# Designing a minibinder against a Bacteroidota clan AA aspartic protease

Target, a clan AA aspartic protease from unclassified Bacteroidota: MPETKEAPRLTRNPDDCMGEIRAAMQLENADDRAVFERGYAGEDEIRTVETEGVVDTGSRPGLVIPRGLADRLGVRTQHTTEVGYADGRTATLDVVGPINVTIEERTIVVDAFVLPEDGVPLIGQIVLERLDLRADCAEQRLVAPPESPDGPVLPIR

Starting binder: DSSLEQFFRFTAKEDGKKVNYILFQGRNKKGKQIIMIVPVDDDDDETFDEALESFKEFVEKNQ

Co-folded model of the target and the binder:
Amino acid sequence: MPETKEAPRLTRNPDDCMGEIRAAMQLENADDRAVFERGYAGEDEIRTVETEGVVDTGSRPGLVIPRGLADRLGVRTQHTTEVGYADGRTATLDVVGPINVTIEERTIVVDAFVLPEDGVPLIGQIVLERLDLRADCAEQRLVAPPESPDGPVLPIR
Amino acid sequence: DSSLEQFFRFTAKEDGKKVNYILFQGRNKKGKQIIMIVPVDDDDDETFDEALESFKEFVEKNQ
Repeated sequence: MPETKEAPRLTRNPDDCMGEIRAAMQLENADDRAVFERGYAGEDEIRTVETEGVVDTGSRPGLVIPRGLADRLGVRTQHTTEVGYADGRTATLDVVGPINVTIEERTIVVDAFVLPEDGVPLIGQIVLERLDLRADCAEQRLVAPPESPDGPVLPIR
Repeated sequence: DSSLEQFFRFTAKEDGKKVNYILFQGRNKKGKQIIMIVPVDDDDDETFDEALESFKEFVEKNQ
């Protein structure tokens, strides 16, 4: 389908989902998974969180998670960047990962922005595209398209 | 060129009240990543455009 090239989408199109779409997801520490697969740990040692995220139709974030969730996952900080607030305050924003994200039995690996404040995890457009999932406004959930019921082939490394 | 690369909305509690934010991420002309968080009252295009202008000004200050 052609992508619109208008102003950033803020879910203002009447034909888009009118309500907030939430999706259940499993997050796991991808390093722990790799250690298990190499035979150095038990599967019960893979740090995993079952949670719910809000589907964000903004431009291109992958995954956004709160600090407490990142701490429970035990994922590495990949880098830290400076963030400014409109009132002139500054803070730091971590990017953490790698994280295995599973939604509707489809899995990808992403890094995540860590919210500077507590909040609900956000499921960004890149995650939806890579999982090949679409928003269904009538059902208020994510669905697989008919042409790809089993999901995309995950990229190697 | 456009300084904006991505943005997302999030909500957090501040002193027991729900506050809506937009996080903007982009780069200045030297390629340095710039991130700004803006509180917003509404989700309409005018509010977004005002918040985006704040981000663009912030990028200009951080060349």

All structures and outcomes here are computed predictions, untested by experiment.

## F7L/F8I

Q: Is F7L/F8I predicted to outperform the starting design, our first template?

A: No, it underperforms. Both mutations replace aromatic rings in the binder's first strand with aliphatic side chains. Neither design docks convincingly, so contacts cannot explain the difference.

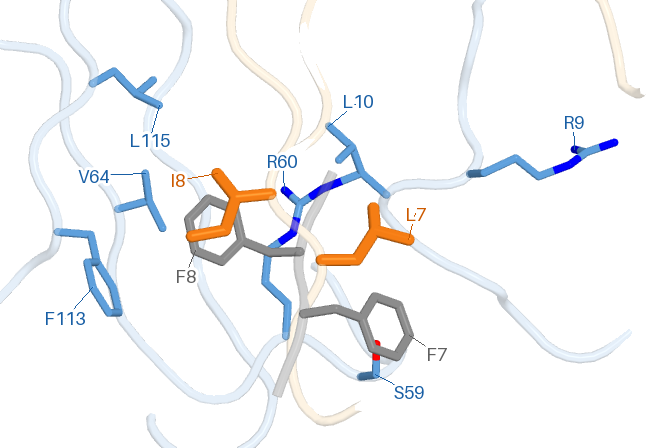
F7L/F8I near target Leu10, Arg60 and Val64, with old side chains gray, new ones orange and target residues blue. Throughout, dashed lines are the polar contacts of just the one model drawn; the text counts only contacts that most of the models share.

## K13I/M36L

Q: Would K13I/M36L be expected to mature affinity?

A: Yes, greatly, and this candidate becomes the template. A well-defined complex appears: binder Ile13, in the first strand, forms a backbone hydrogen bond with target Asp118, while Leu36, in the third, rests against target Tyr85. Hydrophobic side chains may help seat these strands, but this candidate cannot separate the two mutations.

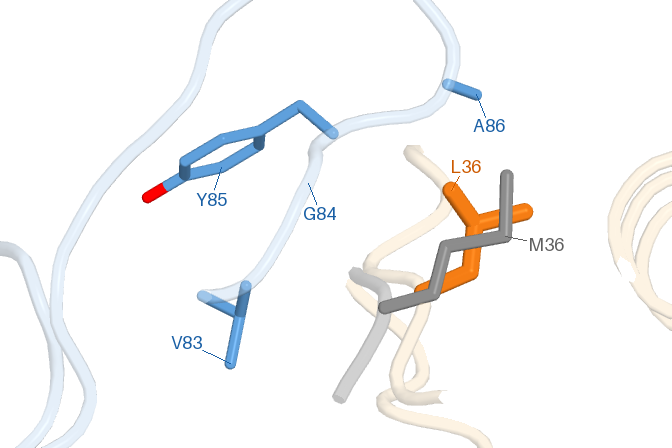
M36L beside target Val83, Gly84, Tyr85 and Ala86.

## L4Y/L36F

Q: How does modelled binding shift with L4Y/L36F?

A: Downward. Binder loop position 4 makes no lasting contact either way. Phe36 spreads across target Gly84, Tyr85 and Ala86, and its neighbors gain contacts, but binder Tyr21 and Leu23 lose theirs. The larger ring may trade one patch of interface for another.

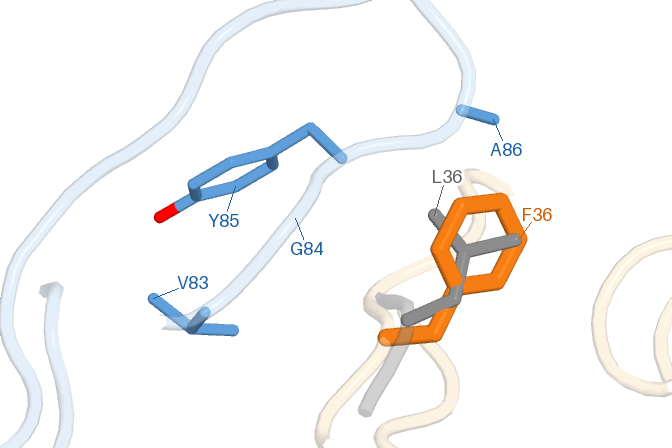
L36F against target Gly84, Tyr85 and Ala86.

## D1I/I37F

Q: Is D1I/I37F a stronger or weaker predicted binder than the template?

A: Neither; it is about equivalent. Binder position 1 stays off the interface. In the third strand, Phe37 keeps isoleucine's backbone bonds to target Gly84 and Ala86 and its contact with Tyr85. It also reaches target Val83 and Pro116, perhaps offset by binder Leu23 leaving target Leu93.

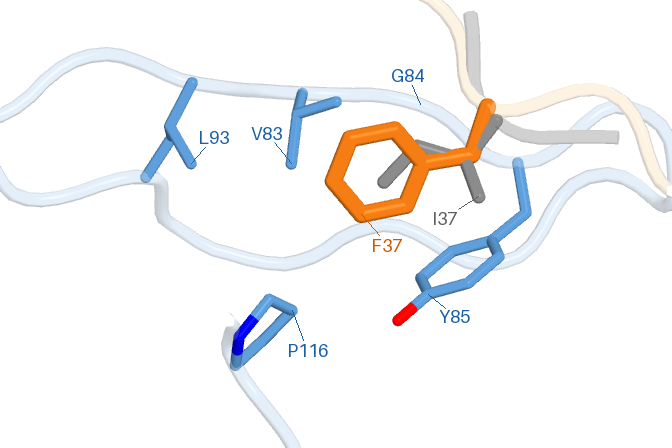
I37F among target Val83, Tyr85 and Pro116.

## R9V

Q: Does R9V outperform the template in predicted binding?

A: No, it falls far short and loses any reliable pose. Binder Arg9, in the first strand, only grazes target Asp56 and Leu122, too little to explain the drop.

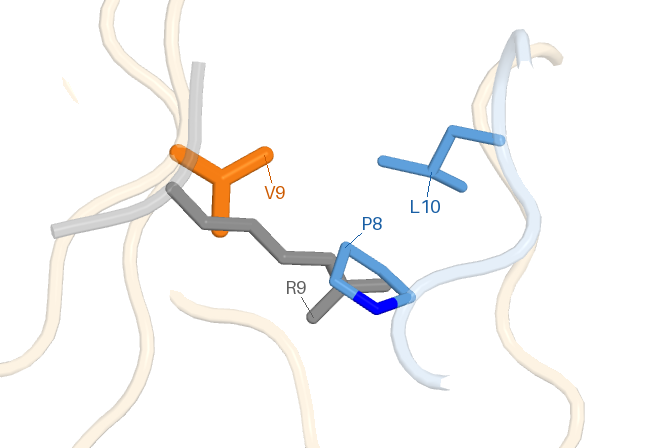
R9V near target Pro8 and Leu10.

## F8I

Q: Is F8I alone predicted to mature affinity?

A: No, it erodes it. Binder Phe8 lies against target Pro61, Val64 and Leu122, whereas Ile8 reaches only Pro61. The smaller side chain probably underfills this hydrophobic patch.

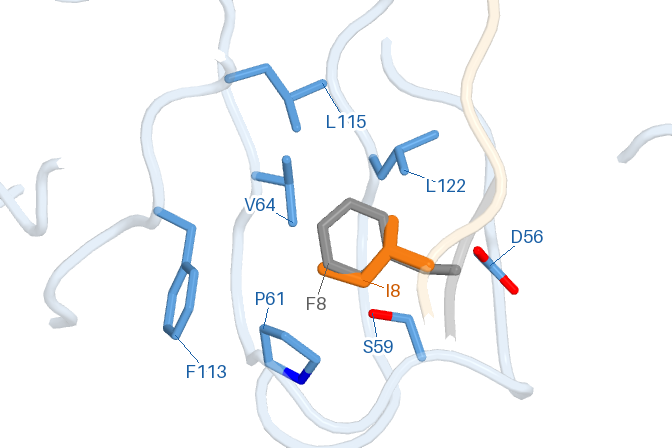
F8I facing target Pro61, Val64 and Leu122.

## F10M/L36R

Q: Which way does computed binding move with F10M/L36R?

A: Sharply downward, leaving no dependable pose. Binder Phe10, in the first strand, had covered target Leu115, and Leu36 had met target Tyr85. Either losing the ring or putting a charge at a nonpolar contact could be responsible.

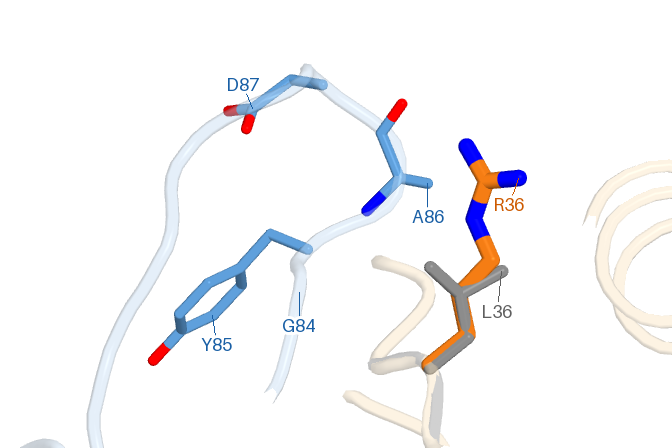
L36R overlaid on the template's pose, near target Tyr85 and Asp87.

## Y21K

Q: Which better describes Y21K, a stronger or a weaker predicted binder?

A: A stronger one, and it becomes the template. Binder Tyr21, in the second strand, lay against target Tyr85 and hydrogen-bonded to Arg89. Lys21 instead forms a salt bridge with target Glu117, which plausibly outweighs sitting near the positive Arg89. Binder Phe10, Thr11 and Ile35 also gain contacts, although Val38 leaves target Ala86.

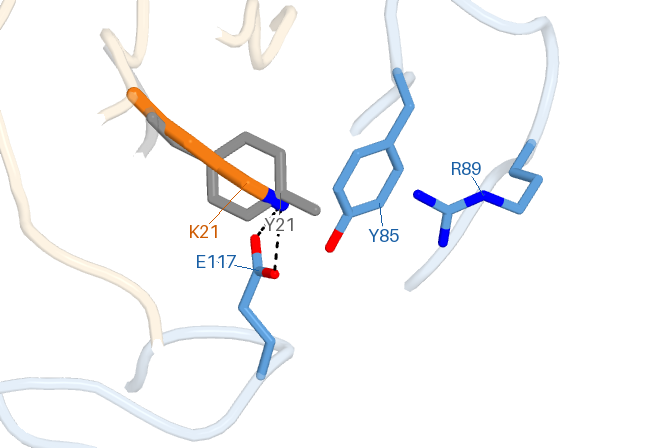
Y21K with target Tyr85, Arg89 and Glu117.

## E5R/L36I

Q: Is E5R/L36I expected to bind better than the template?

A: No, it does worse. Binder position 5, in the first strand, skims target Arg60 either way, and Ile36 keeps leucine's contacts with target Gly84 and Tyr85. Charge repulsion or altered branching might matter, but the contacts do not settle it.

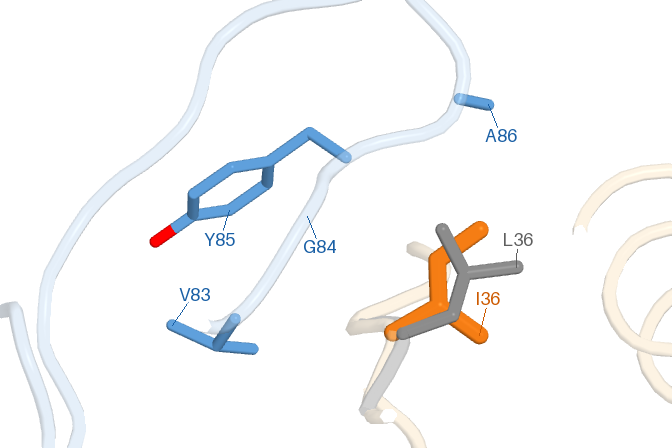
L36I beside target Gly84 and Tyr85.

## L36F/I37M

Q: Would L36F/I37M count as affinity-maturing in the predictions?

A: No, it erodes affinity severely, and the docking becomes uncertain. Binder Leu36 and Ile37 had held the target's Val83 to Ala86 stretch, with Ile37 supplying backbone bonds. Methionine favors strands less than isoleucine does and may loosen that pairing, though Phe36 could share the blame.

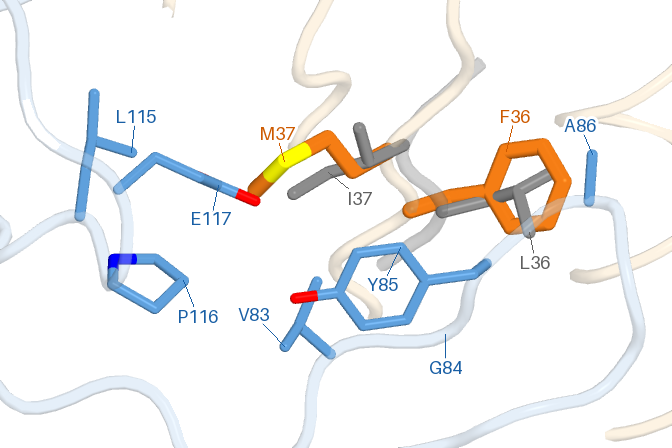
L36F/I37M near target Val83, Tyr85 and Pro116.

## R9L

Q: How does predicted binding shift, if at all, with R9L?

A: It doesn't, and the template stays. Binder Leu9 brushes target Asp56 and Leu122 just as arginine did, suggesting that the charge adds little here.

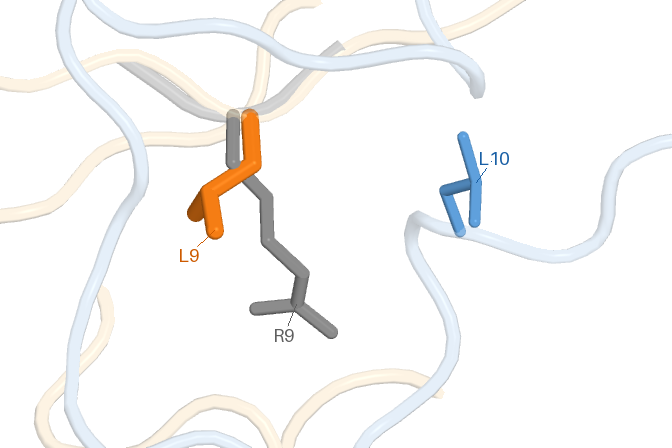
R9L near target Leu10.

## A12L/I13L

Q: Is A12L/I13L modelled as a stronger binder or a weaker one?

A: Much weaker, with no convincing pose. Binder Ala12 had nestled against target Glu117, and Ile13 against Asp118 and Gly119. Leu12 may crowd this target loop, or Leu13 may support the strand less well than a β-branched residue.

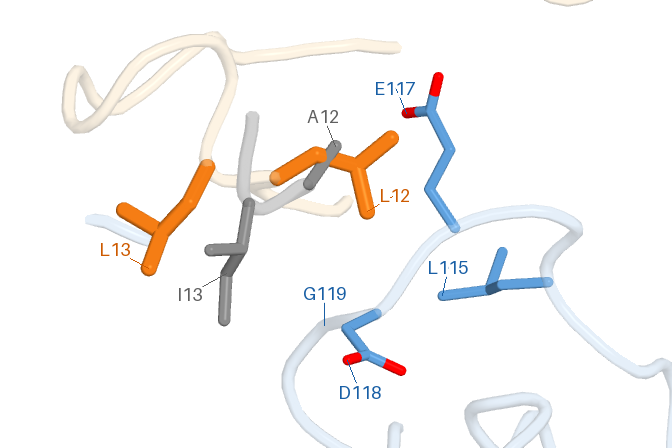
A12L/I13L beside target Glu117, Asp118 and Gly119.

## I13M/E14L

Q: Does I13M/E14L beat the template in modelled binding?

A: No, it underperforms. Binder Leu14 removes a negative charge near target Glu117 but makes no lasting contact. Met13 keeps the backbone bond to target Asp118 yet no longer packs against Asp118 or Gly119, and binder Thr11 loses its packing on target Val120. That looser fit may outweigh any electrostatic relief.

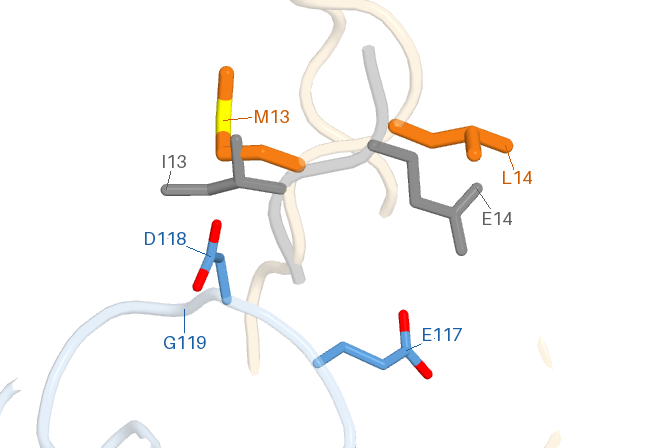
I13M/E14L near target Glu117, Asp118 and Gly119.

## Q33F/I37L

Q: Should Q33F/I37L be expected to mature affinity?

A: No, it erodes it heavily, and no trustworthy pose remains. In the binder's third strand, Phe33 cannot reproduce glutamine's hydrogen bond to target Thr81, and Leu37 reshapes the side chain that met target Val83, Tyr85 and Pro116. Either could be costly.

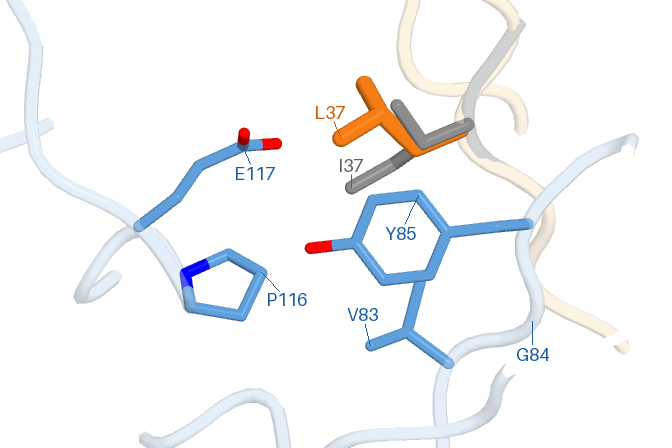
I37L overlaid on the template's pose, with target Val83, Tyr85 and Pro116.

## I13K

Q: What happens to computed binding with I13K?

A: It drops steeply. Restoring the binder's original lysine leaves only a glancing contact with target Asp118, despite their opposite charges. Backbone bonds from binder position 13 to Asp118 and from Thr11 to target Val120 both disappear. This isolates Ile13 as important, probably for holding the strand against the loop.

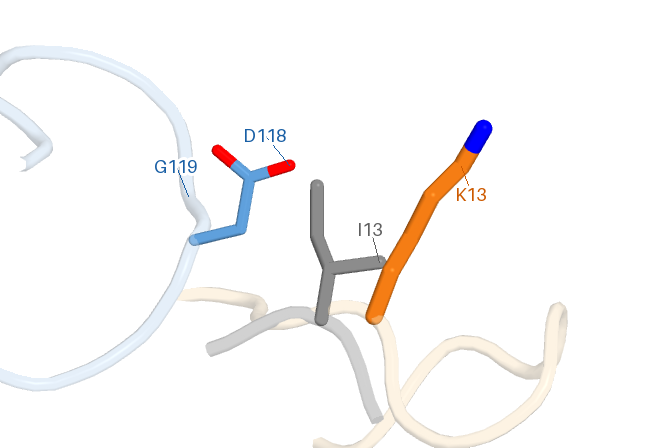
I13K beside target Asp118 and Gly119.

## R9V with Lys21 present

Q: On the current template, is R9V a stronger or weaker predicted binder?

A: Neither, so it is not kept. Binder Val9 exchanges faint contacts with target Asp56 and Leu122 for packing against Leu10. The same mutation was very damaging before Y21K, so Lys21 may make the pose more tolerant.

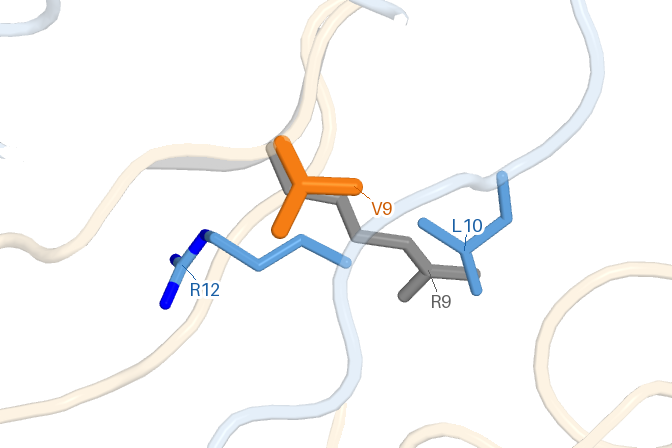
R9V near target Leu10 and Arg12.

## T11M/I37M

Q: Is T11M/I37M predicted to outperform the template?

A: No, it does far worse and lacks a settled pose. Binder Thr11 had backbone-bonded to target Val120, and Ile37 to Gly84 and Ala86. Replacing both β-branched residues with flexible methionines may weaken both pairings, though neither mutation is tested alone.

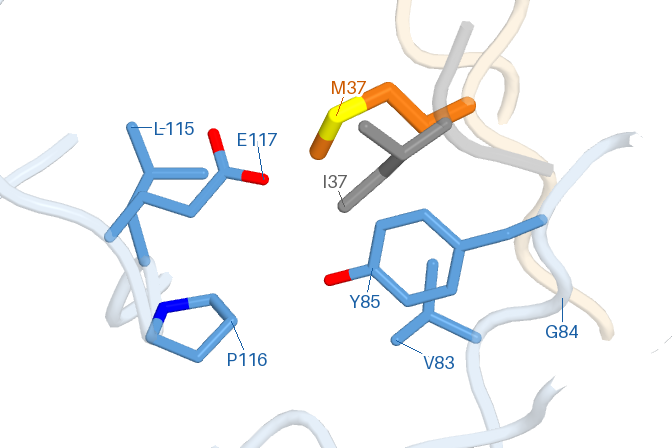
I37M among target Val83, Tyr85 and Pro116.

## K56E/F58Y

Q: Does K56E/F58Y mature predicted affinity?

A: Yes, and it becomes the template. Both positions lie in the binder's helix: 56 has no stable target contact, and either ring at 58 only skims target Gly84. Binder Lys21 no longer sits near target Arg89, but that also happened with the weaker E5R/L36I, so the contacts leave this gain unexplained.

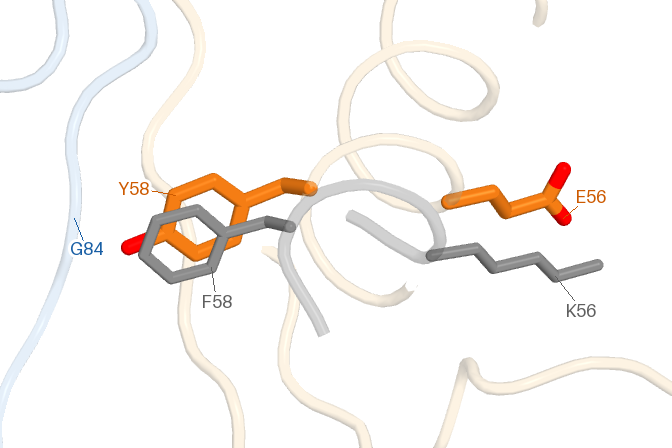
K56E/F58Y with target Gly84.

## F8Y

Q: How does modelled binding respond to F8Y?

A: It falls sharply. Binder Tyr8 still meets target Pro61, Val64 and Leu122, but farther along the strand Phe10, Thr11 and Ile13 each lose some packing. The hydroxyl may fit poorly in this nonpolar site and nudge the strand away.

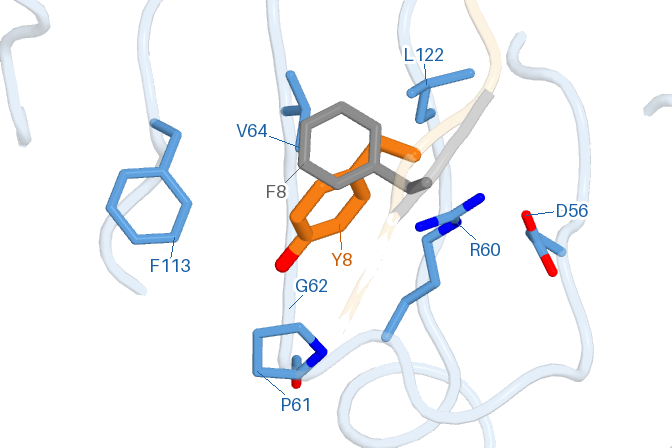
F8Y facing target Pro61, Val64 and Leu122.

## The resulting design

The best design carries K13I/Y21K/M36L/K56E/F58Y. It docks with confidence and is predicted to bind far better than the start.

Its sequence: DSSLEQFFRFTAIEDGKKVNKILFQGRNKKGKQIILIVPVDDDDDETFDEALESFEEYVEKNQ

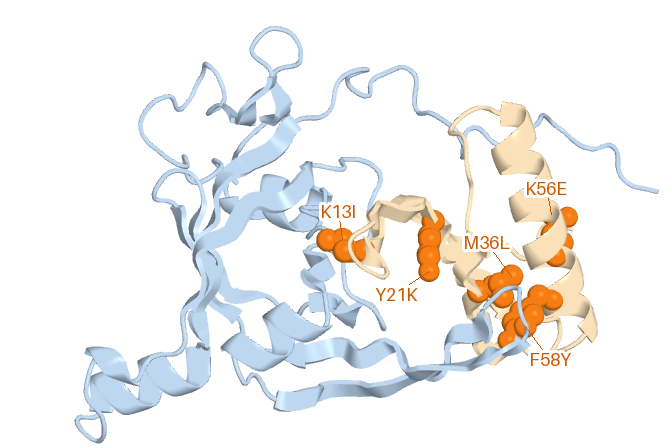
The final complex, with the target pale blue, the binder pale orange and side chains that differ from the start as orange spheres.

## What this target wants

The predictions favor two binder strands held by backbone hydrogen bonds. In the first, Thr11 and Ile13 pair with target Val120 and Asp118, while Phe8 covers target Pro61, Val64 and Leu122, and Phe10 covers Leu115. In the third, Ile35 and Ile37 pair with target Gly84 and Ala86, and Leu36 rests on Tyr85. From the second strand, Lys21 supplies a positive partner for target Glu117.

The clearest preferences are phenylalanine at binder position 8, isoleucine at 13 and lysine at 21. Position 37 appears to accept isoleucine or phenylalanine, and position 9 tolerates leucine or valine once Lys21 is present. Glu56 and Tyr58 are favored as a pair.

The predictions argue against isoleucine or tyrosine at 8 and lysine at 13. Replacing Leu36, enlarging Ala12, or putting methionine or leucine at 13 or 37 also looks risky, although those mutations were only tested alongside others.